A helical minibinder against a bacterial helix-turn-helix protein

The binder covers a stretch of target helix rich in charged side chains, along with the loop leading into it and a neighboring patch of methionines. The target is a bacterial helix-turn-helix type 11 domain-containing protein, and the binder is an 81-residue minibinder that meets it with its first helix.

Target sequence: MQIQREENRKLHGTKEMTKEMTKEMNSAIKMLMKENPMISASEIAKILSVSAESVRYRIKIMKRAGEIQRKGSTKKGRWEIMT

Starting binder: SKIEAILKALFNIKEAIYKALYKLDNALENYEKALKEAEKAKSEKEAEKAFKKFEKDVEKTLKNLAKDIEKILKKLAKALQ

Co-folded model of the target and the binder:
Amino acid sequence: MQIQREENRKLHGTKEMTKEMTKEMNSAIKMLMKENPMISASEIAKILSVSAESVRYRIKIMKRAGEIQRKGSTKKGRWEIMT
Amino acid sequence: SKIEAILKALFNIKEAIYKALYKLDNALENYEKALKEAEKAKSEKEAEKAFKKFEKDVEKTLKNLAKDIEKILKKLAKALQ
Repeated sequence: MQIQREENRKLHGTKEMTKEMTKEMNSAIKMLMKENPMISASEIAKILSVSAESVRYRIKIMKRAGEIQRKGSTKKGRWEIMT
Repeated sequence: SKIEAILKALFNIKEAIYKALYKLDNALENYEKALKEAEKAKSEKEAEKAFKKFEKDVEKTLKNLAKDIEKILKKLAKALQ
């Protein structure tokens, strides 16, 4: 019982840290976009030491959720932080 | 520490999953477009081609994810020794 409760506490703490790391990654992406509105997903990935595909997926989800948008033409587009 | 190794492994697993999700999302979009074109052309042959490509893309993505996770777990196991 105590071993199970201790394992549950460790699992809960890990779950909360994973959620916090996800929140921090999206916030880090938005901060980089605010600092350089023309930043690419590849540049973000290099700065954050993650794959470009992981960044592109997060961007795709944030765009779908309305948290960010890309304004302007394809090559002169700029990121805008909505939330 | 062993806690740090566990947290790093969880972070890396999450990143591998996001990479796979991006590829699966793209594979699904490509399949939906190809199927729509096959239906417009009333071609069962093109619809079958579209599904086979989708199956191949999904299989490849899941195989790569499994390899990524295996590598992460091997590193974790070594760090826990």

All structures and binding changes here are computed, and none has been checked by measurement. Each mutant is built on and compared with the working design, the best binder up to that point. Edited residues always belong to the binder.

Mutant 1 is K14T+D25S. Lys14 lies against target Thr18 and Thr22 and hydrogen-bonds to both, while Asp25 forms salt bridges with target Lys60 and Arg64. Next to the working design, this mutant is predicted to bind worse, and it is dropped. No reliable bound structure emerges. Giving up polar contacts at two places at once may be the cost.

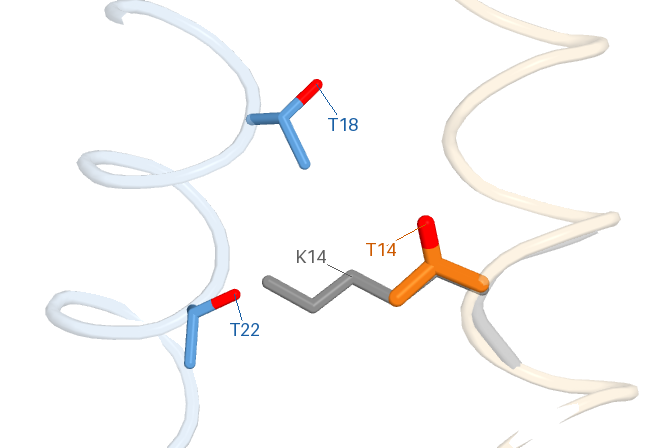
K14T beside target Thr18 and Thr22, overlaid on the earlier design's pose, with the old side chain gray, the new one orange and target residues blue. In every panel, a dashed line is a polar contact in that particular model; the text follows the consensus of the predictions, so the two can differ.

Mutant 2 is Y18F+D25S. Tyr18 rests on target Ser54, Tyr57 and Arg58, and Asp25 again gives up its charge pairing with target Lys60 and Arg64. Predicted binding drops, so the starting design stays. The model cannot place this mutant with confidence. Both mutants so far share D25S, which suggests that its lost charge matters in this setting, though neither tests it alone.

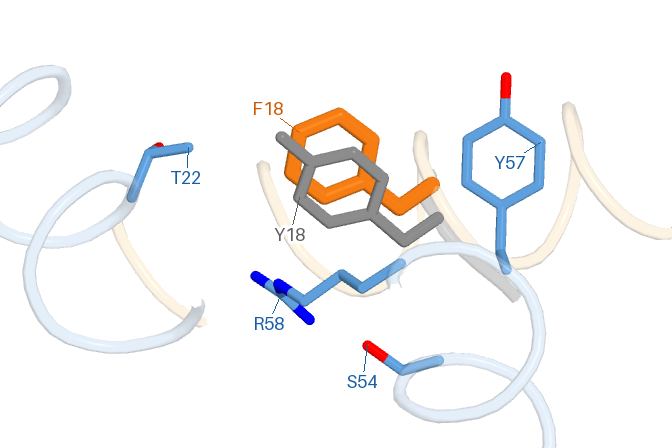
Y18F overlaid on the earlier pose, among target Thr22, Ser54, Tyr57 and Arg58.

Mutant 3 is Y18F+K23Y. Tyr18 again loses its hydroxyl over target Ser54, Tyr57 and Arg58, and Lys23 only grazes target Glu53. The model says this binder should bind far more avidly, and it becomes the working design. Phe18 keeps the same three neighbors, while Tyr23 lies against Glu53 and hydrogen-bonds to it. That added contact is a plausible source of the gain, although Phe18 may contribute.

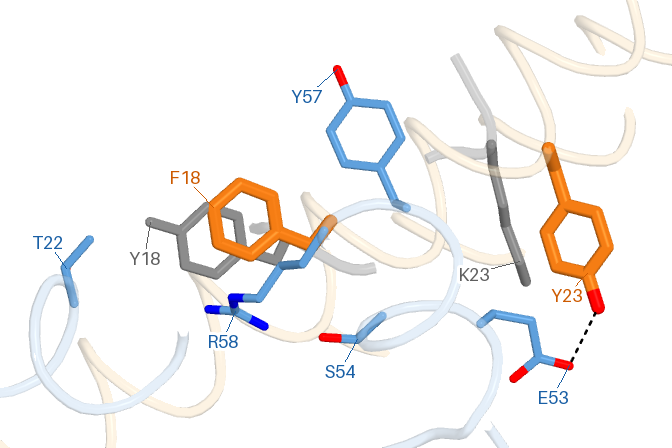
Y18F and K23Y with target Glu53, Ser54, Tyr57 and Arg58.

Mutant 4 is K19F+Y22A. Lys19 leans on target Glu53, and Tyr22 spans target Glu53, Arg56 and Tyr57. For predicted binding, the pair is strongly detrimental, and it is discarded. There is no dependable structure to inspect. Alanine cannot cover the surface that a ring does, and phenylalanine removes a positive charge beside an acid, so either could be responsible.

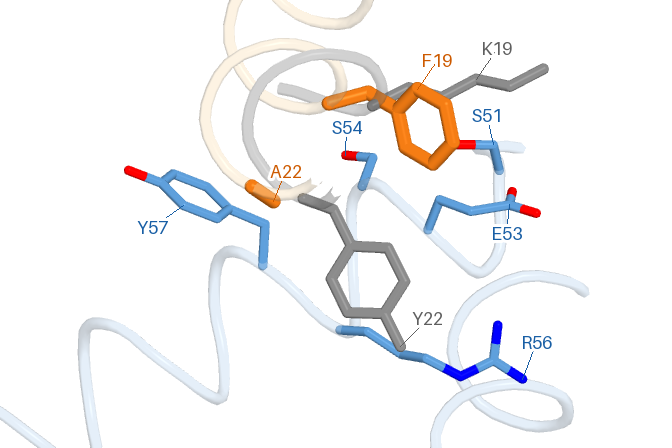
K19F and Y22A overlaid on the earlier pose, near target Glu53, Arg56 and Tyr57.

Mutant 5 is F11M+E15R+K19S+D25A. Phe11 sits on target Met21, Met25 and Val50. Glu15 touches target Val50, hydrogen-bonds to Ser54 and pairs with Arg58. Lys19 meets target Glu53, and Asp25 bridges to target Lys60 and Arg64. Carrying these edits, the binder is expected to be much weaker, and none is kept. Its placement is uncertain. Arg15 could be repelled by target Arg58, but four contacts change together.

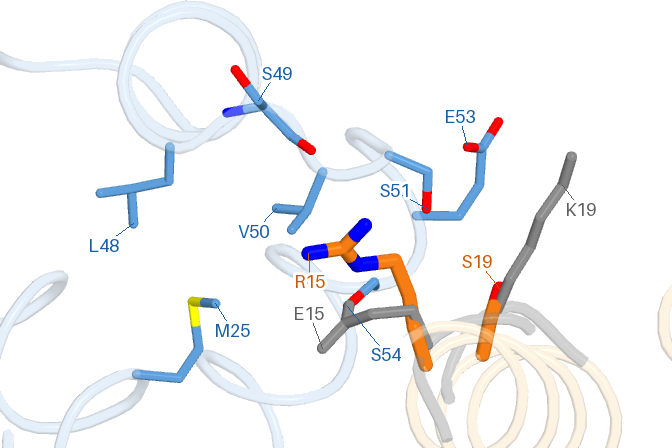
E15R and K19S overlaid on the earlier pose, near target Val50, Ser51, Glu53 and Ser54.

Mutant 6 is E15D+D25S+E29D+K36E. Glu15 reaches target Val50, Ser54 and Arg58, Asp25 and Glu29 both pair with target Lys60 and Arg64, and Lys36 has no lasting contact. With these edits, modelled recognition of the target improves, and all four enter the working design. Asp15 gives up the Arg58 salt bridge but keeps the Ser54 bond and adds hydrogen bonds to the backbone and side chain of target Ser51. The shorter acid seems to suit this loop. Ser25 touches target Tyr57 and hydrogen-bonds to Lys60, and Asp29 keeps both salt bridges. D25S is thus acceptable in this company, though no single edit can be credited.

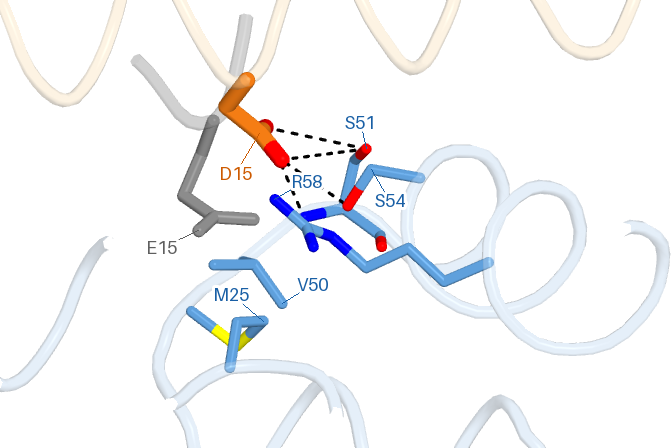
E15D with target Val50, Ser51, Ser54 and Arg58.

Mutant 7 is L7T+F18L+Y22F+D29L. Leu7 has no steady partner, Phe18 and Tyr22 cover the target helix from Glu53 to Arg58, and Asp29 pairs with target Lys60 and Arg64. Against the working design, this mutant is computed to bind far worse and is set aside. No trustworthy complex results. Leucine at 29 cannot form salt bridges, and leucine at 18 lacks a flat ring; either loss might matter.

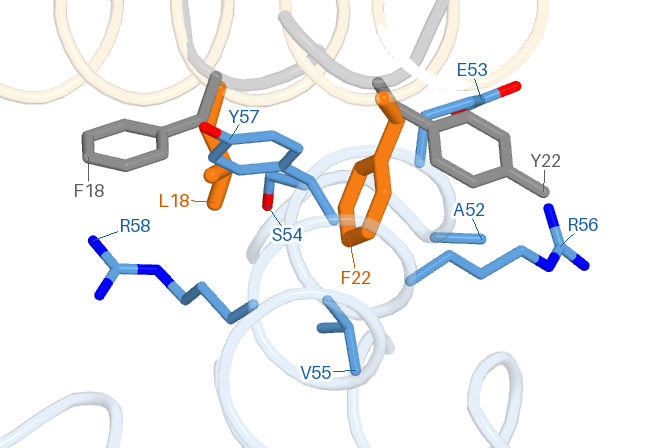
Y22F and F18L overlaid on the earlier pose, along target Glu53, Ser54, Arg56, Tyr57 and Arg58.

Mutant 8 is L21R+Y23N+D29E. Leu21 touches target Tyr57, Tyr23 bonds to target Glu53, and Asp29 pairs with target Lys60 and Arg64. Predicted binding falls steeply, leaving the working design unchanged. The model settles on no clear arrangement. Glu29 made both salt bridges in the starting design, so the likelier causes are the lost ring at 23 or the new positive charge near a basic surface.

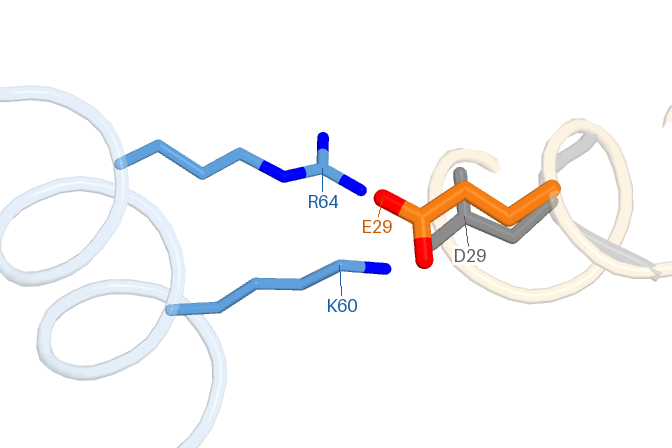
D29E overlaid on the earlier pose, beside target Lys60 and Arg64.

Mutant 9 is L7G+S25D. Leu7 makes no regular contact, while Ser25 touches target Tyr57 and hydrogen-bonds to Lys60. By prediction, this binder should bind about as avidly as the working design, which stays in place. Gly7 likewise has no partner, and Asp25 trades the hydrogen bonds for salt bridges with target Lys60 and Arg64. With Asp29 already pairing there, a second acid may add little.

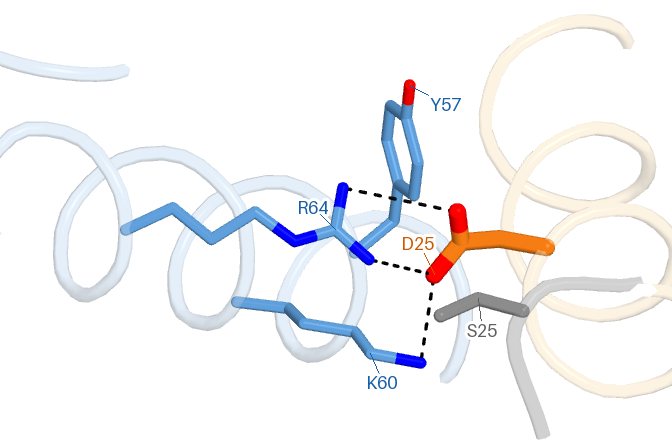
S25D with target Tyr57, Lys60 and Arg64.

Mutant 10 is L7E+Y23F. Leu7 has no steady contact, and Tyr23 both touches and hydrogen-bonds to target Glu53. For modelled binding, these edits are highly detrimental, and neither is retained. The bound position is unresolved. Phenylalanine lacks the hydroxyl that can donate a bond to Glu53, a reasonable explanation, though an effect of the new charge at 7 cannot be excluded.

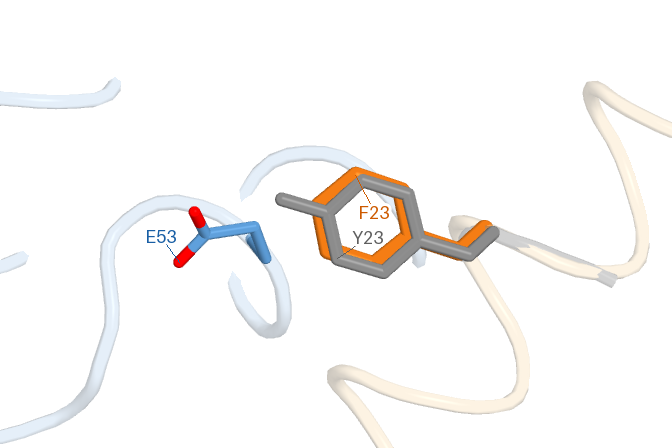
Y23F overlaid on the earlier pose, beside target Glu53.

Mutant 11 is I6M+D15S. Ile6 does not regularly touch the target, whereas Asp15 nestles against target Val50 and Ser51 and hydrogen-bonds to Ser51 and Ser54. This mutant is predicted to be a much weaker binder and is not carried forward. It yields no convincing complex. A lone serine hydroxyl probably cannot replace a carboxylate that accepts several hydrogen bonds, although Met6 is not tested separately.

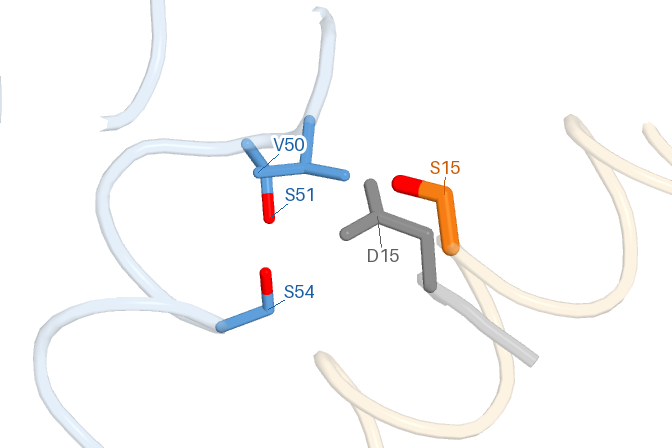
D15S overlaid on the earlier pose, near target Val50, Ser51 and Ser54.

Mutant 12 is K14Y+F18H+S25F. Lys14 now sits close to the like charge of target Arg58, Phe18 lies on target Ser54, Tyr57 and Arg58, and Ser25 bonds to target Lys60. Should these edits be made, recognition is expected to deteriorate sharply, so they are left out. No firm binding geometry appears. Histidine may be too polar for position 18, and the two new bulky rings may crowd the interface.

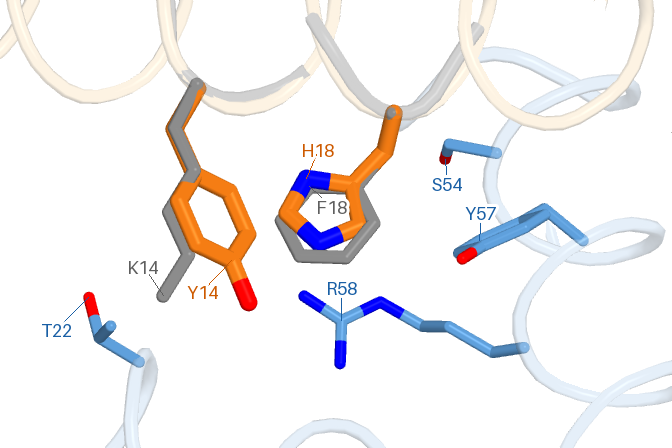
F18H and K14Y overlaid on the earlier pose, among target Thr22, Ser54, Tyr57 and Arg58.

Mutant 13 is K2R+E4R+N26S. Lys2 and Glu4 have no lasting target contacts, and Asn26 hydrogen-bonds to target Lys60. Beside the working design, the mutant is modelled to bind far worse, and it is dropped. Its position on the target is unclear. Serine may be too short to reach Lys60, but one lost bond does not readily explain so large a change.

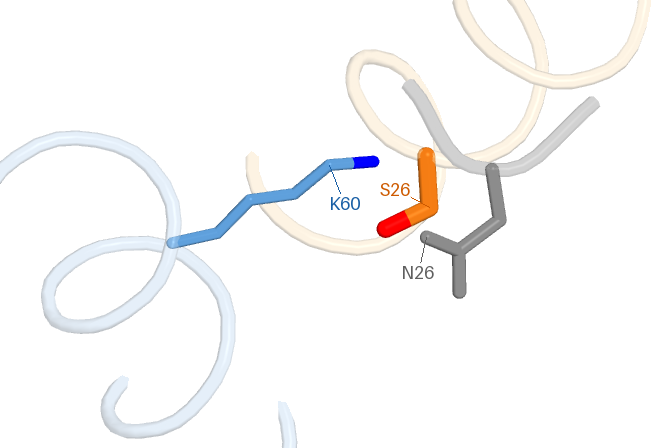
N26S overlaid on the earlier pose, beside target Lys60.

Mutant 14 is I3L+K14T+Y22W. Ile3 has no steady partner, Lys14 is near the positive charge of target Arg58, and Tyr22 covers target Glu53, Arg56 and Tyr57. Predicted binding rises, and this becomes the working design. Trp22 keeps those neighbors and extends to target Lys60, although Ser25 loses its backbone bond to that lysine. Thr14 just brushes target Met21 and Arg58, and Leu3 makes no regular contact. A broader ring and relief of charge repulsion may both help. In mutant 1, by contrast, K14T removed hydrogen bonds that Lys14 no longer makes at this stage.

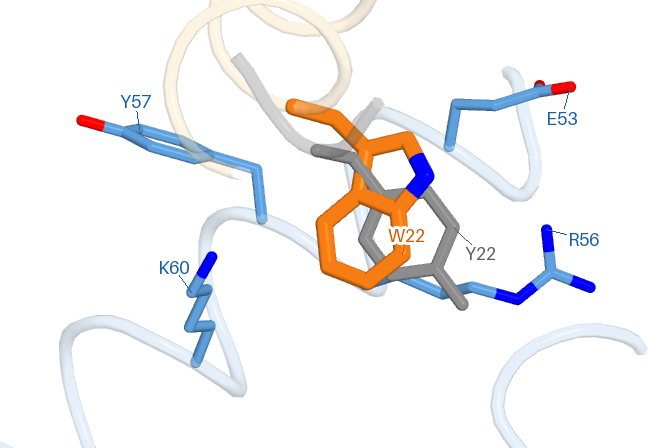
Y22W with target Glu53, Arg56, Tyr57 and Lys60.

Mutant 15 is F18L+S25R. Phe18 lies across target Ser54, Tyr57 and Arg58, while Ser25 touches target Tyr57 and bonds to Lys60. The computation indicates that this binder should bind far less avidly, and it is discarded. No reliable complex is obtained. Arg25 would bring positive charge toward target Lys60 and Arg64, and Leu18 again removes a ring, so both are suspects.

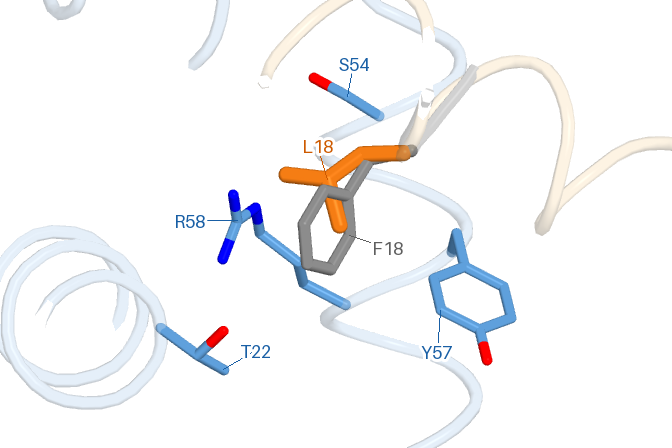
F18L overlaid on the earlier pose, among target Thr22, Ser54, Tyr57 and Arg58.

Mutant 16 is F18H+K19L. Phe18 contacts target Ser54, Tyr57 and Arg58, and Lys19 rests on target Glu53. For predicted binding, the pair is severely detrimental, and the working design stands. The model offers no secure placement. Histidine is smaller and more polar than phenylalanine, and leucine cannot complement the charge of Glu53, so both sites may suffer.

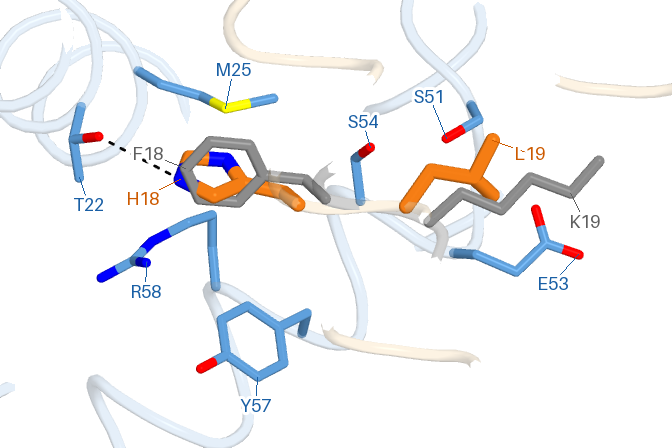
F18H and K19L with target Glu53, Ser54, Tyr57 and Arg58.

The best design overall is mutant 14, which carries I3L+K14T+E15D+Y18F+Y22W+K23Y+D25S+E29D+K36E relative to the start. It is predicted to bind far better than the starting binder, and its interface is modelled with confidence.

Final binder: SKLEAILKALFNITDAIFKALWYLSNALDNYEKALEEAEKAKSEKEAEKAFKKFEKDVEKTLKNLAKDIEKILKKLAKALQ

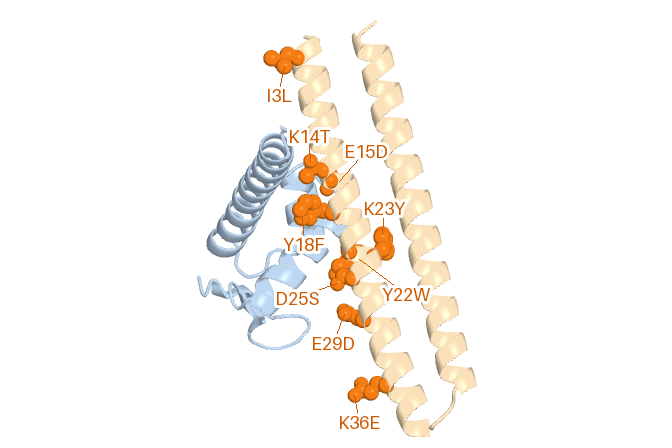
The final complex, with the target pale blue, the binder pale orange and side chains that differ from the start as orange spheres.

The predictions favor an aromatic center on the binder: phenylalanine at 18 over target Ser54, Tyr57 and Arg58, tryptophan at 22 reaching from target Glu53 to Lys60, and tyrosine at 23 bonding to target Glu53. Binder Lys19 and Leu21 flank these rings, touching target Glu53 and Tyr57 respectively. At one end, the favored design has Phe11 on target Met25 and Val50, an uncharged Thr14, and Asp15 bonding to target Ser51 and Ser54. At the other, target Lys60 and Arg64 appear to want acidic or small polar partners: serine or aspartate at 25, asparagine at 26 and an acid at 29.

The predictions argue against leucine or histidine at 18, alanine at 22, and losing the acid at 15, the lysine at 19 or the hydroxyl at 23. They also disfavor arginine facing the target's basic residues and bulky side chains at 25. Every mutant combines edits, so these preferences are inferences that single substitutions would need to test.